# Designing a nanobody against a Planctomycetia anti-sigma factor antagonist

Target, an anti-sigma factor antagonist from Planctomycetia: MTNTKRIDVSESASVTVVRFKDSKIIDPESIQELGAELFDLIEQDDRKKLVLNFSDIEFLSSAALGKLITFDKKAKRAGSRLILTNISPEIFQVFAITNLDKLFEIKDTEADGLAVL

Starting nanobody (both chains are numbered sequentially): QVQLVESGGGLVQAGGSLRLSCAASRRLPSVLIWAWFRQAPGKEREFVAKIIELIGETTYGDSVKGRFTISRDKGKNTVYLQMDSLKPEDTAVYYCAAVEAIMSPGRYYLEDYWGQGTQVTVSS

Computed backbone of the complex, before any changes:
């Protein structure tokens, strides 16, 4: 539970579950705020088990994707495990063409992500 | 409409080098990959190289690995192909390609852009 602009944070079975407040994250200020909020989960809050649920996302810009890459790097360096879930077929095309489906650990649903953490 | 324009092709002797350039008519702020393909007479189009814009990771076709290098000006509209140790079998029309994520009303999709090609001829 945090008072954040871009993400909703909850806990399920000792796992930090993140939802996005915006369906489209396009402008530079929103992308910077998103990055900062995600990075704090690792750097300030030391969360070790995280699920990022993409159910609410309709569009993911290349800049926002860059923030996700940095987030994953920070998580790995801190010994945290990050799983992405509920990615629509349209958005998954972006992951597939950029080989980011090999970088990230991805599960179909939030329940699937929770089951392996 | 985005136009990709290749340049730098020509005639070169075997063992020589060429550097191809490809410029987009505008910046592609949502570009995901840049790629080079080639097509020799009577053959199907062959993958040559790609670079992932965000992370700079490169991939090469087996026939050019170790001899060709793809690069780009990060955040700009230009991609390059350095071709070293050229062989007669590298003779082809070389095409630049890019893929951009496009948002349109009711849809989010990937858009492919292709150049018209530049001829590379390697003489023995």
């Amino acid at each position: 539970m945090t008072n954040t602009k871009r993400i909703d944070v909850s806990e399920s079975a000792s796992v930090t579950v993140v939802r996005f407040k915006d369906s489209k994250i396009i402008d530079p200020e929103s992308i910077q705020e998103l990055g900062a909020e995600l990075f704090d989960l690792i750097e300030q809050d030391d969360r070790k088990k995280l699920v990022l649920n993409f159910s609410d996302i309709e569009f993911l810009s290349s800049a926002a994707l860059g923030k996700l890459i940095t987030f994953d790097k920070k998580a790995k360096r801190a010994g945290s495990r990050l799983i992405l879930t509920n990615i629509s077929p349209e958005i998954f095309q972006v992951f597939a063409i950029t080989n980011l489906d090999k970088l990230f650990e991805i599960k179909d649903t939030e329940a699937d992500g929770l089951a392996v953490l | 409409q985005v136009q990709l324009v290749e340049s730098g092709g020509g005639l070169v002797q075997a063992g020589g080098s060429l550097r191809l350039s490809c410029a987009a008519s505008r910046r592609l702020p949502s570009v995901l990959i840049w790629a080079w393909f080639r097509q020799a007479p009577g053959k199907e189009r062959e993958f040559v190289a790609k670079i992932i814009e965000l992370i700079g990771e490169t991939t090469y076709g087996d026939s050019v690995k170790g001899r060709f290098t793809i690069s780009r000006d990060k955040g700009k509209n230009t991609v390059y192909l350095q071709m070293d140790s050229l062989k007669p079998e590298d003779t082809a029309v070389y095409y630049c390609a890019a893929v951009e994520a496009i948002m349109s009303p009711g849809r989010y999709y990937l858009e492919d852009y292709w150049g018209q090609g530049t001829q590379v001829t390697v003489s023995s």

All structures and effects on binding described here come from computational prediction, not from experiment.

## Mutant 1

Problem: The starting nanobody serves as the parent, meaning the best design so far. What do L32->I/I52->M, in its CDR1 and CDR2, do?

Solution: The pair is predicted to be harmful and is dropped. In the parent, L32 rests against target V94 and T98, and I52 against T98. The mutant has no reliable docking position. This helical surface may be sensitive to side-chain shape, but neither substitution can be singled out.

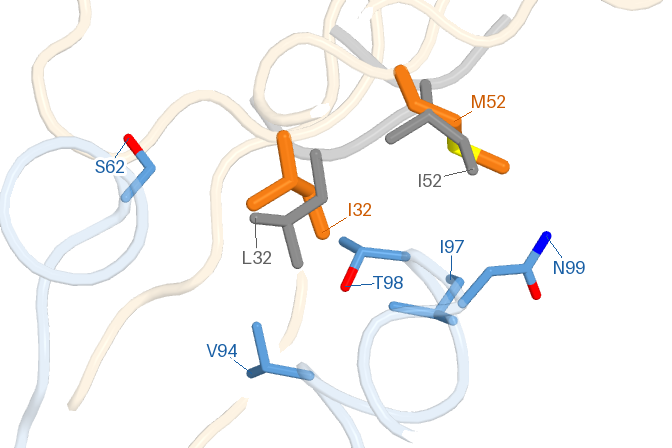
L32->I/I52->M near target V94, I97 and T98, with old side chains gray, new ones orange and target residues blue. Throughout, dashed lines are the polar contacts of just the one model drawn; the text counts only contacts that most of the models share.

## Mutant 2

Problem: What follows from shortening an acidic CDR2 side chain with E57->D?

Solution: The change is predicted to be harmless but no improvement, so the parent stays. Binder E57 only grazes target N99, and aspartate makes no lasting contact. There seems to be little to lose here.

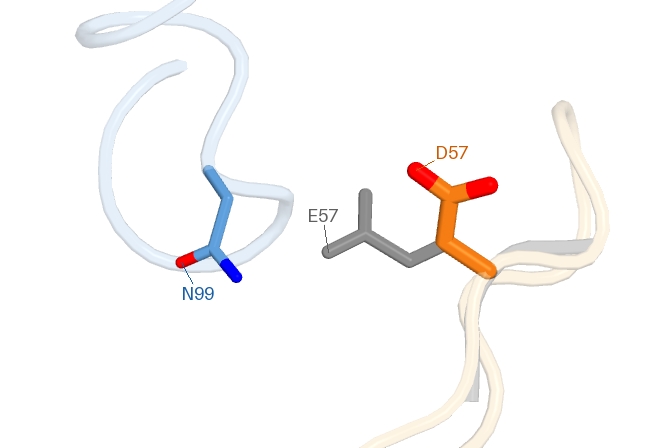
E57->D beside target N99.

## Mutant 3

Problem: How does L110->I, in CDR3, compare with the parent?

Solution: The two are about level by the score, and leucine is retained. Binder L110 lies against target Q93 and I97, whereas isoleucine keeps only Q93. The I97 contact is apparently dispensable from this position.

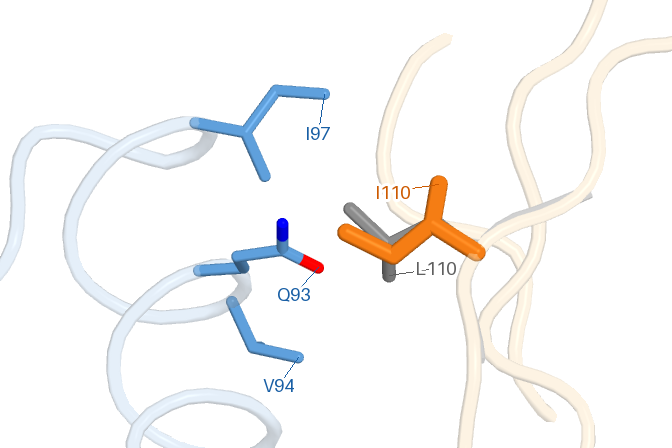
L110->I with target Q93, V94 and I97.

## Mutant 4

Problem: What happens when M103->R puts a positive charge in CDR3?

Solution: It is predicted to destabilize the complex and is discarded. Binder M103 leans on the ring of target F59, while the arginine mutant cannot be placed with confidence. A charged tip may be a poor partner for that ring, especially with target K24 nearby.

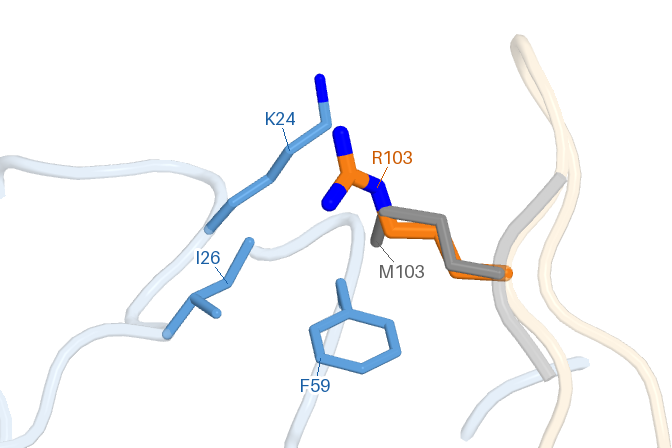
M103->R near target K24, I26 and F59.

## Mutant 5

Problem: How does the nanobody fare with L32->I/I55->Y, in CDR1 and CDR2?

Solution: This mutant is inferior by the score, leaving the parent in place. Binder L32 covers target V94 and T98, and I55 just reaches target I69; after the substitutions, the docking is uncertain. Sharing L32->I with mutant 1 makes that substitution a suspect, although the bulky tyrosine could also be responsible.

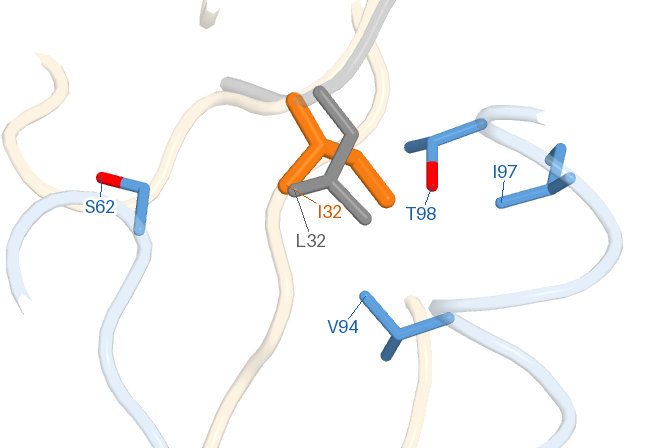
L32->I near target S62, V94, I97 and T98.

## Mutant 6

Problem: What is the effect of S30->N in CDR1?

Solution: It is predicted to be helpful, and the mutant becomes the parent. Binder S30 hardly meets target S62. Asparagine settles against that residue and forms a hydrogen bond to its backbone. The longer amide side chain probably spans a gap that serine cannot.

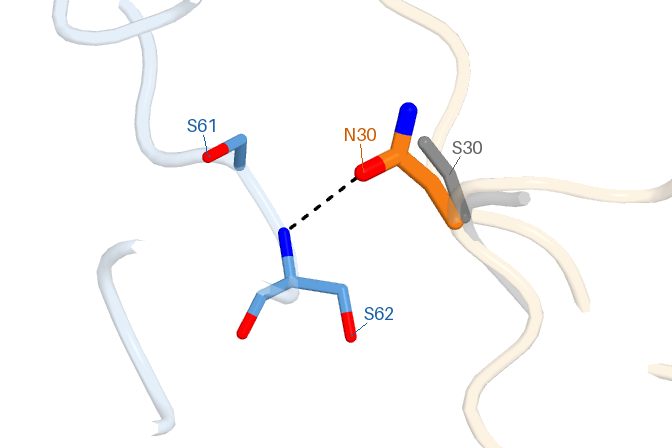
S30->N beside target S61 and S62.

## Mutant 7

Problem: What does exchanging an aromatic residue for an acid, Y108->D in CDR3, do?

Solution: The model predicts a destabilized complex, so the substitution is dropped. Binder Y108 contacts target F59, E90, I91 and V94 and hydrogen-bonds to the backbone of target L60. Aspartate holds none of these, and the nanobody shifts. Its L32 gains target I97, its M103 trades target S61 for K24 and I26, and its N30 stops packing on target S62. A negative charge may be unwelcome near target E58 and E90.

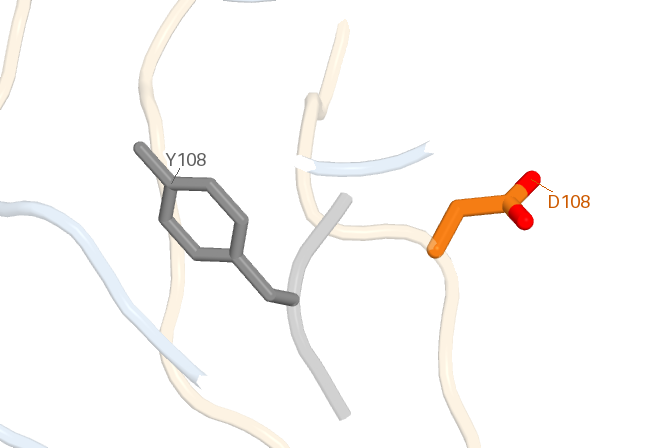
Y108->D, with the old binder laid onto the new pose and no target residue close enough to draw.

## Mutant 8

Problem: Does M103->Y, in CDR3, change the prediction?

Solution: The substitution is predicted to be harmless, with no clear gain, and the parent stands. Binder M103 touches target F59 and S61. Tyrosine keeps F59, exchanges S61 for K24 and hydrogen-bonds to target E58. Meanwhile binder N30 loses its packing against target S62, so the gains and losses may cancel.

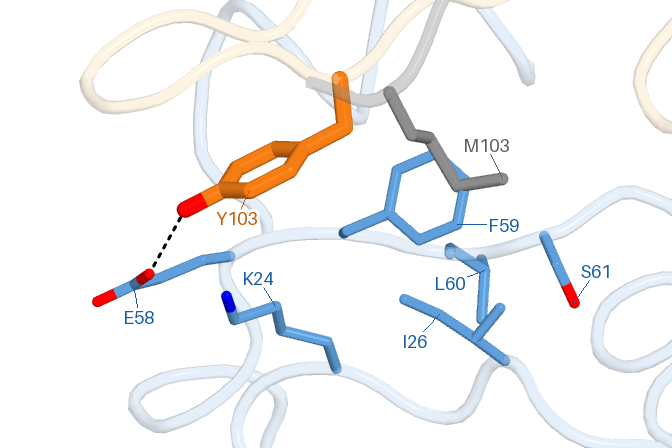
M103->Y among target K24, E58, F59 and S61.

## Mutant 9

Problem: What comes of K50->V/I52->Q, both in CDR2?

Solution: The mutant is far inferior by the score and is set aside. Binder K50 has no consistent target contact, while I52 sits against target T98 and N99. With both replaced, no dependable complex emerges. Polar glutamine may spoil the packing at 52, or valine may disturb the nanobody itself; the pair cannot separate these explanations.

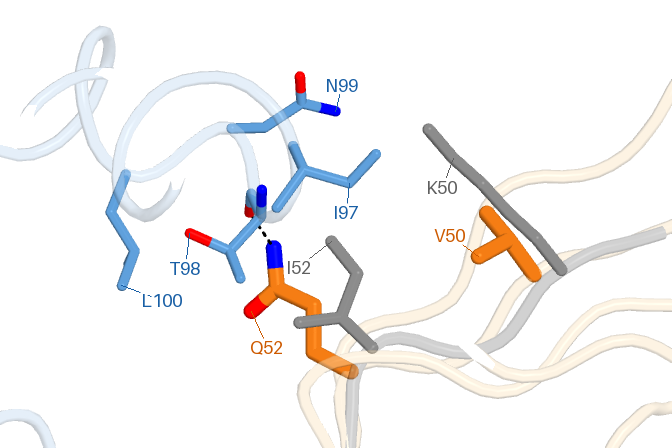
K50->V/I52->Q near target I97, T98, N99 and L100.

## Mutant 10

Problem: How does L32->T, in CDR1, fare on its own?

Solution: It is predicted to be very harmful, and leucine stays. The parent's L32 nestles against target V94 and T98, but the threonine mutant finds no convincing fit. Threonine is shorter and more polar and, like the isoleucine of mutants 1 and 5, branches next to the backbone. This patch probably needs leucine's shape as well as its hydrophobicity.

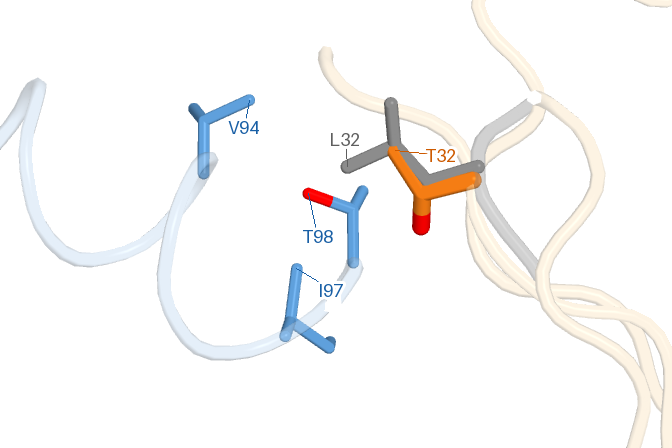
L32->T facing target V94, I97 and T98.

## Mutant 11

Problem: What results from combining I55->L/M103->Y, in CDR2 and CDR3?

Solution: The pair is predicted to stabilize the complex, giving a new parent. Binder I55 merely brushes target I69 and T98, whereas leucine packs against target I69 and L100. Binder Y103 again keeps target F59 and swaps S61 for K24. Elsewhere, binder E57 gains a hydrogen bond to target N99, and binder N30 loses its packing on target S62.

M103->Y alone was neutral on the same parent, which points to I55->L, by itself or together with the tyrosine. Leucine branches farther from the backbone and may reach this hydrophobic spot more easily.

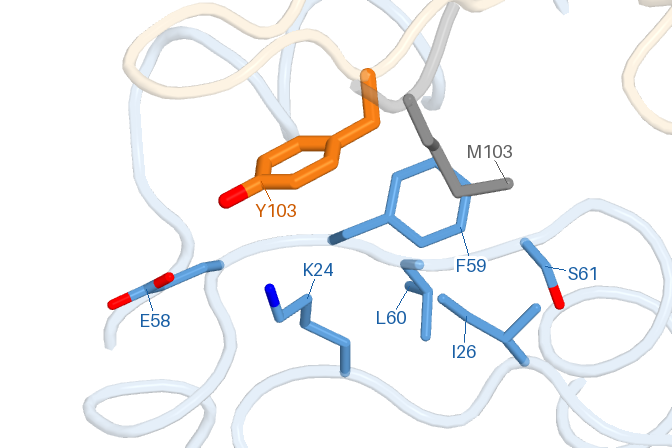
M103->Y near target K24, E58, F59 and S61.

## Mutant 12

Problem: What happens when Y103->T shrinks this CDR3 side chain?

Solution: Threonine is predicted to be harmful, so tyrosine remains. Binder Y103 spans target K24 and F59, while threonine reaches only F59. Together with the methionine and arginine results, this suggests that the position suits a large, uncharged side chain.

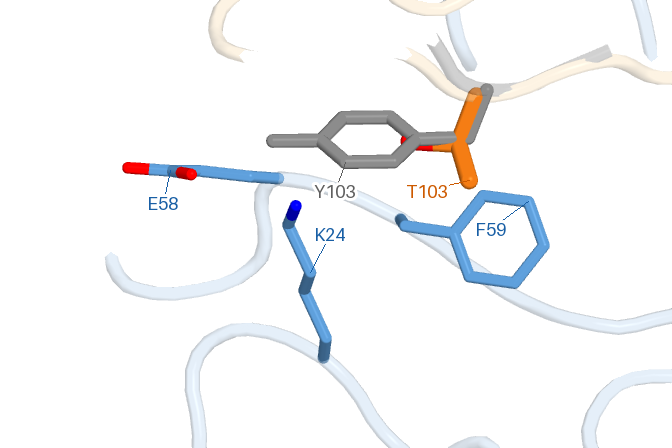
Y103->T with target K24, E58 and F59.

## Mutant 13

Problem: Does adding a hydroxyl group through A101->S, in CDR3, matter?

Solution: By the score it makes little difference, and the parent is kept. Binder A101 skims target V94, and serine skims both V94 and F59. Such light contact with nonpolar residues probably gives the hydroxyl little to do.

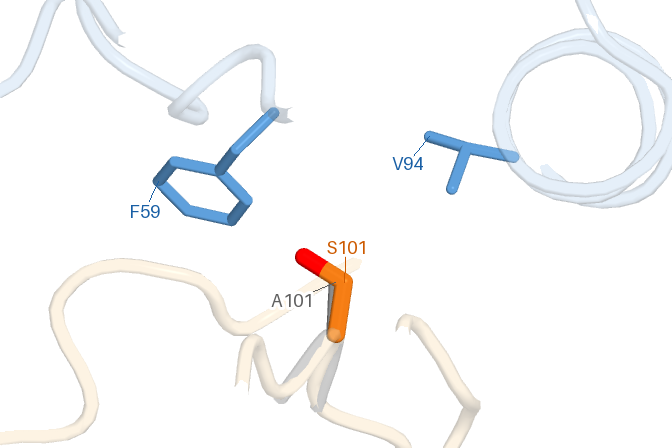
A101->S near target F59 and V94.

## Mutant 14

Problem: What do the CDR3 substitutions V99->M/L110->R do together?

Solution: They are predicted to destabilize the complex and are not kept. At binder position 99, methionine turns a faint contact with target I97 into proper packing. At 110, leucine's packing on target Q93 and I97 gives way to an arginine that scarcely touches I97. Since the tolerated isoleucine kept Q93, losing that contact or adding charge may be the cost, though neither substitution is tested alone.

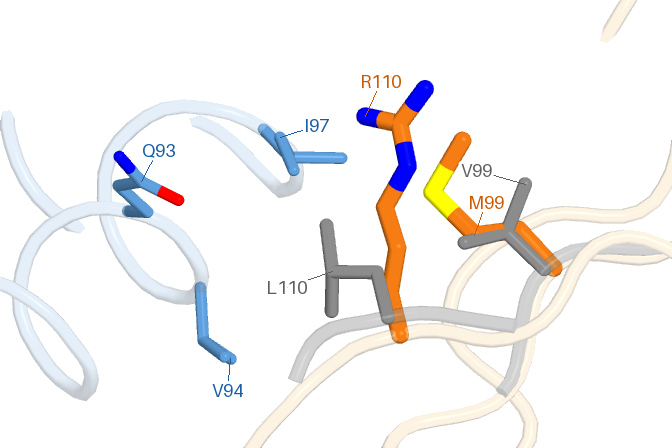
V99->M/L110->R along target Q93, V94 and I97.

## Mutant 15

Problem: How does N30->S/V31->Q, in CDR1, compare with the parent?

Solution: It is inferior by the score and goes no further. Binder N30's hydrogen bond to the backbone of target S62 is reduced to a glancing contact with serine. At binder position 31, valine and glutamine both only graze S62. The lost bond is the likelier cause, given mutant 6, but glutamine may contribute.

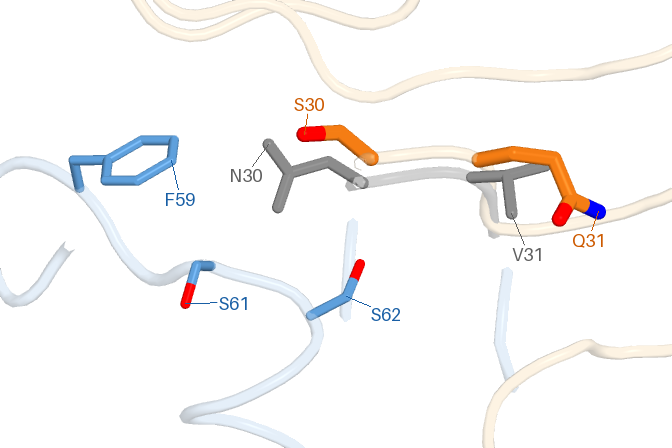
N30->S/V31->Q near target F59, S61 and S62.

## Mutant 16

Problem: What is the effect of Y108->S/D112->K in CDR3?

Solution: The pair is predicted to be helpful and is carried forward. Binder Y108 gives up its packing on target F59, E90, I91 and V94 and its bond to the L60 backbone. Serine instead hydrogen-bonds to the backbone of target E58, and binder N30 and A101 now press against target F59. Neither aspartate nor lysine at binder position 112 makes a stable contact.

Removing the ring may let other residues close around F59, and serine avoids the negative charge introduced in mutant 7. Lysine could also help at a distance by making the nanobody more positive, so neither substitution earns sole credit.

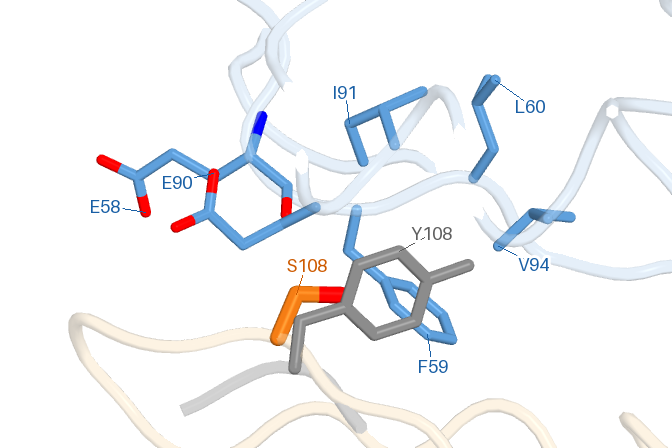
Y108->S among target E58, F59, L60, E90, I91 and V94.

## Mutant 17

Problem: What does P105->G, in CDR3, do?

Solution: Glycine is predicted to stabilize the complex, and this mutant becomes the parent. Neither residue at binder position 105 has a persistent target contact, but binder Y103 gains packing against target E58. The effect seems indirect: replacing rigid proline with flexible glycine may let the loop seat its tyrosine better.

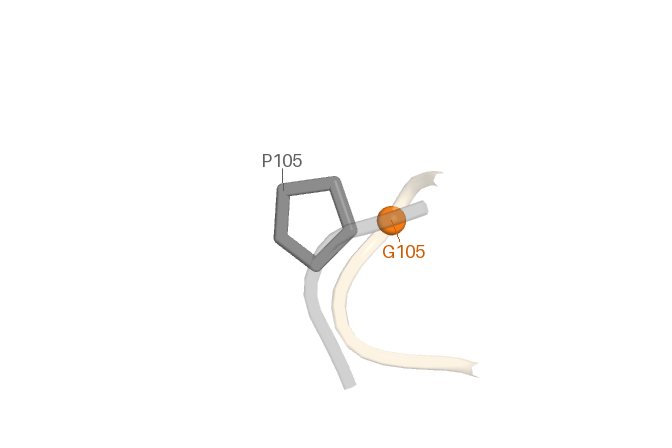
P105->G, with the old binder laid onto the new pose and no target residue near enough to show.

## What this target wants from a binder

The best design overall is mutant 17: QVQLVESGGGLVQAGGSLRLSCAASRRLPNVLIWAWFRQAPGKEREFVAKIIELLGETTYGDSVKGRFTISRDKGKNTVYLQMDSLKPEDTAVYYCAAVEAIYSGGRSYLEKYWGQGTQVTVSS

It carries S30->N/I55->L/M103->Y/P105->G/Y108->S/D112->K. It is far superior to the start by the score, and its interface is predicted with confidence.

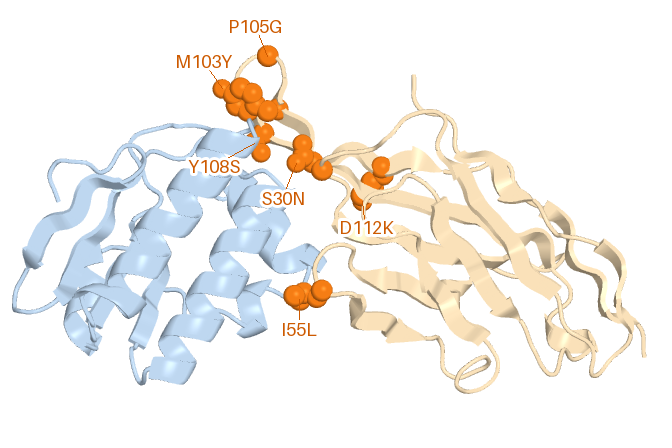
The final complex, with the target pale blue, the binder pale orange and side chains that differ from the start as orange spheres.

The predictions favor nonpolar side chains against the target's helices. Binder L32 covers target V94, I97 and T98, with binder I33, V99 and L110 also meeting I97, and L110 reaching Q93. Binder I52 rests on target T98 and N99, binder L54 on target S62, L65 and I69, and binder L55 on target I69 and L100. Leucine appears preferred at 32 and 55, while 110 also accepts isoleucine.

Around target F59, the predictions favor uncharged residues that can both pack and form hydrogen bonds. Binder N30 contacts target F59 and S61 and bonds to the S62 backbone. Binder Y103 lies against target K24, E58 and F59 and bonds to E58, while the small binder A101 also meets F59. Glycine at binder position 105 is favored too, as is serine at 108 when paired with lysine at 112.

The predictions argue against threonine at binder position 32, arginine or threonine at 103, and aspartate at 108. Isoleucine at 32, replacements for I52, tyrosine at 55 and arginine at 110 also call for caution, although each appears only alongside another substitution.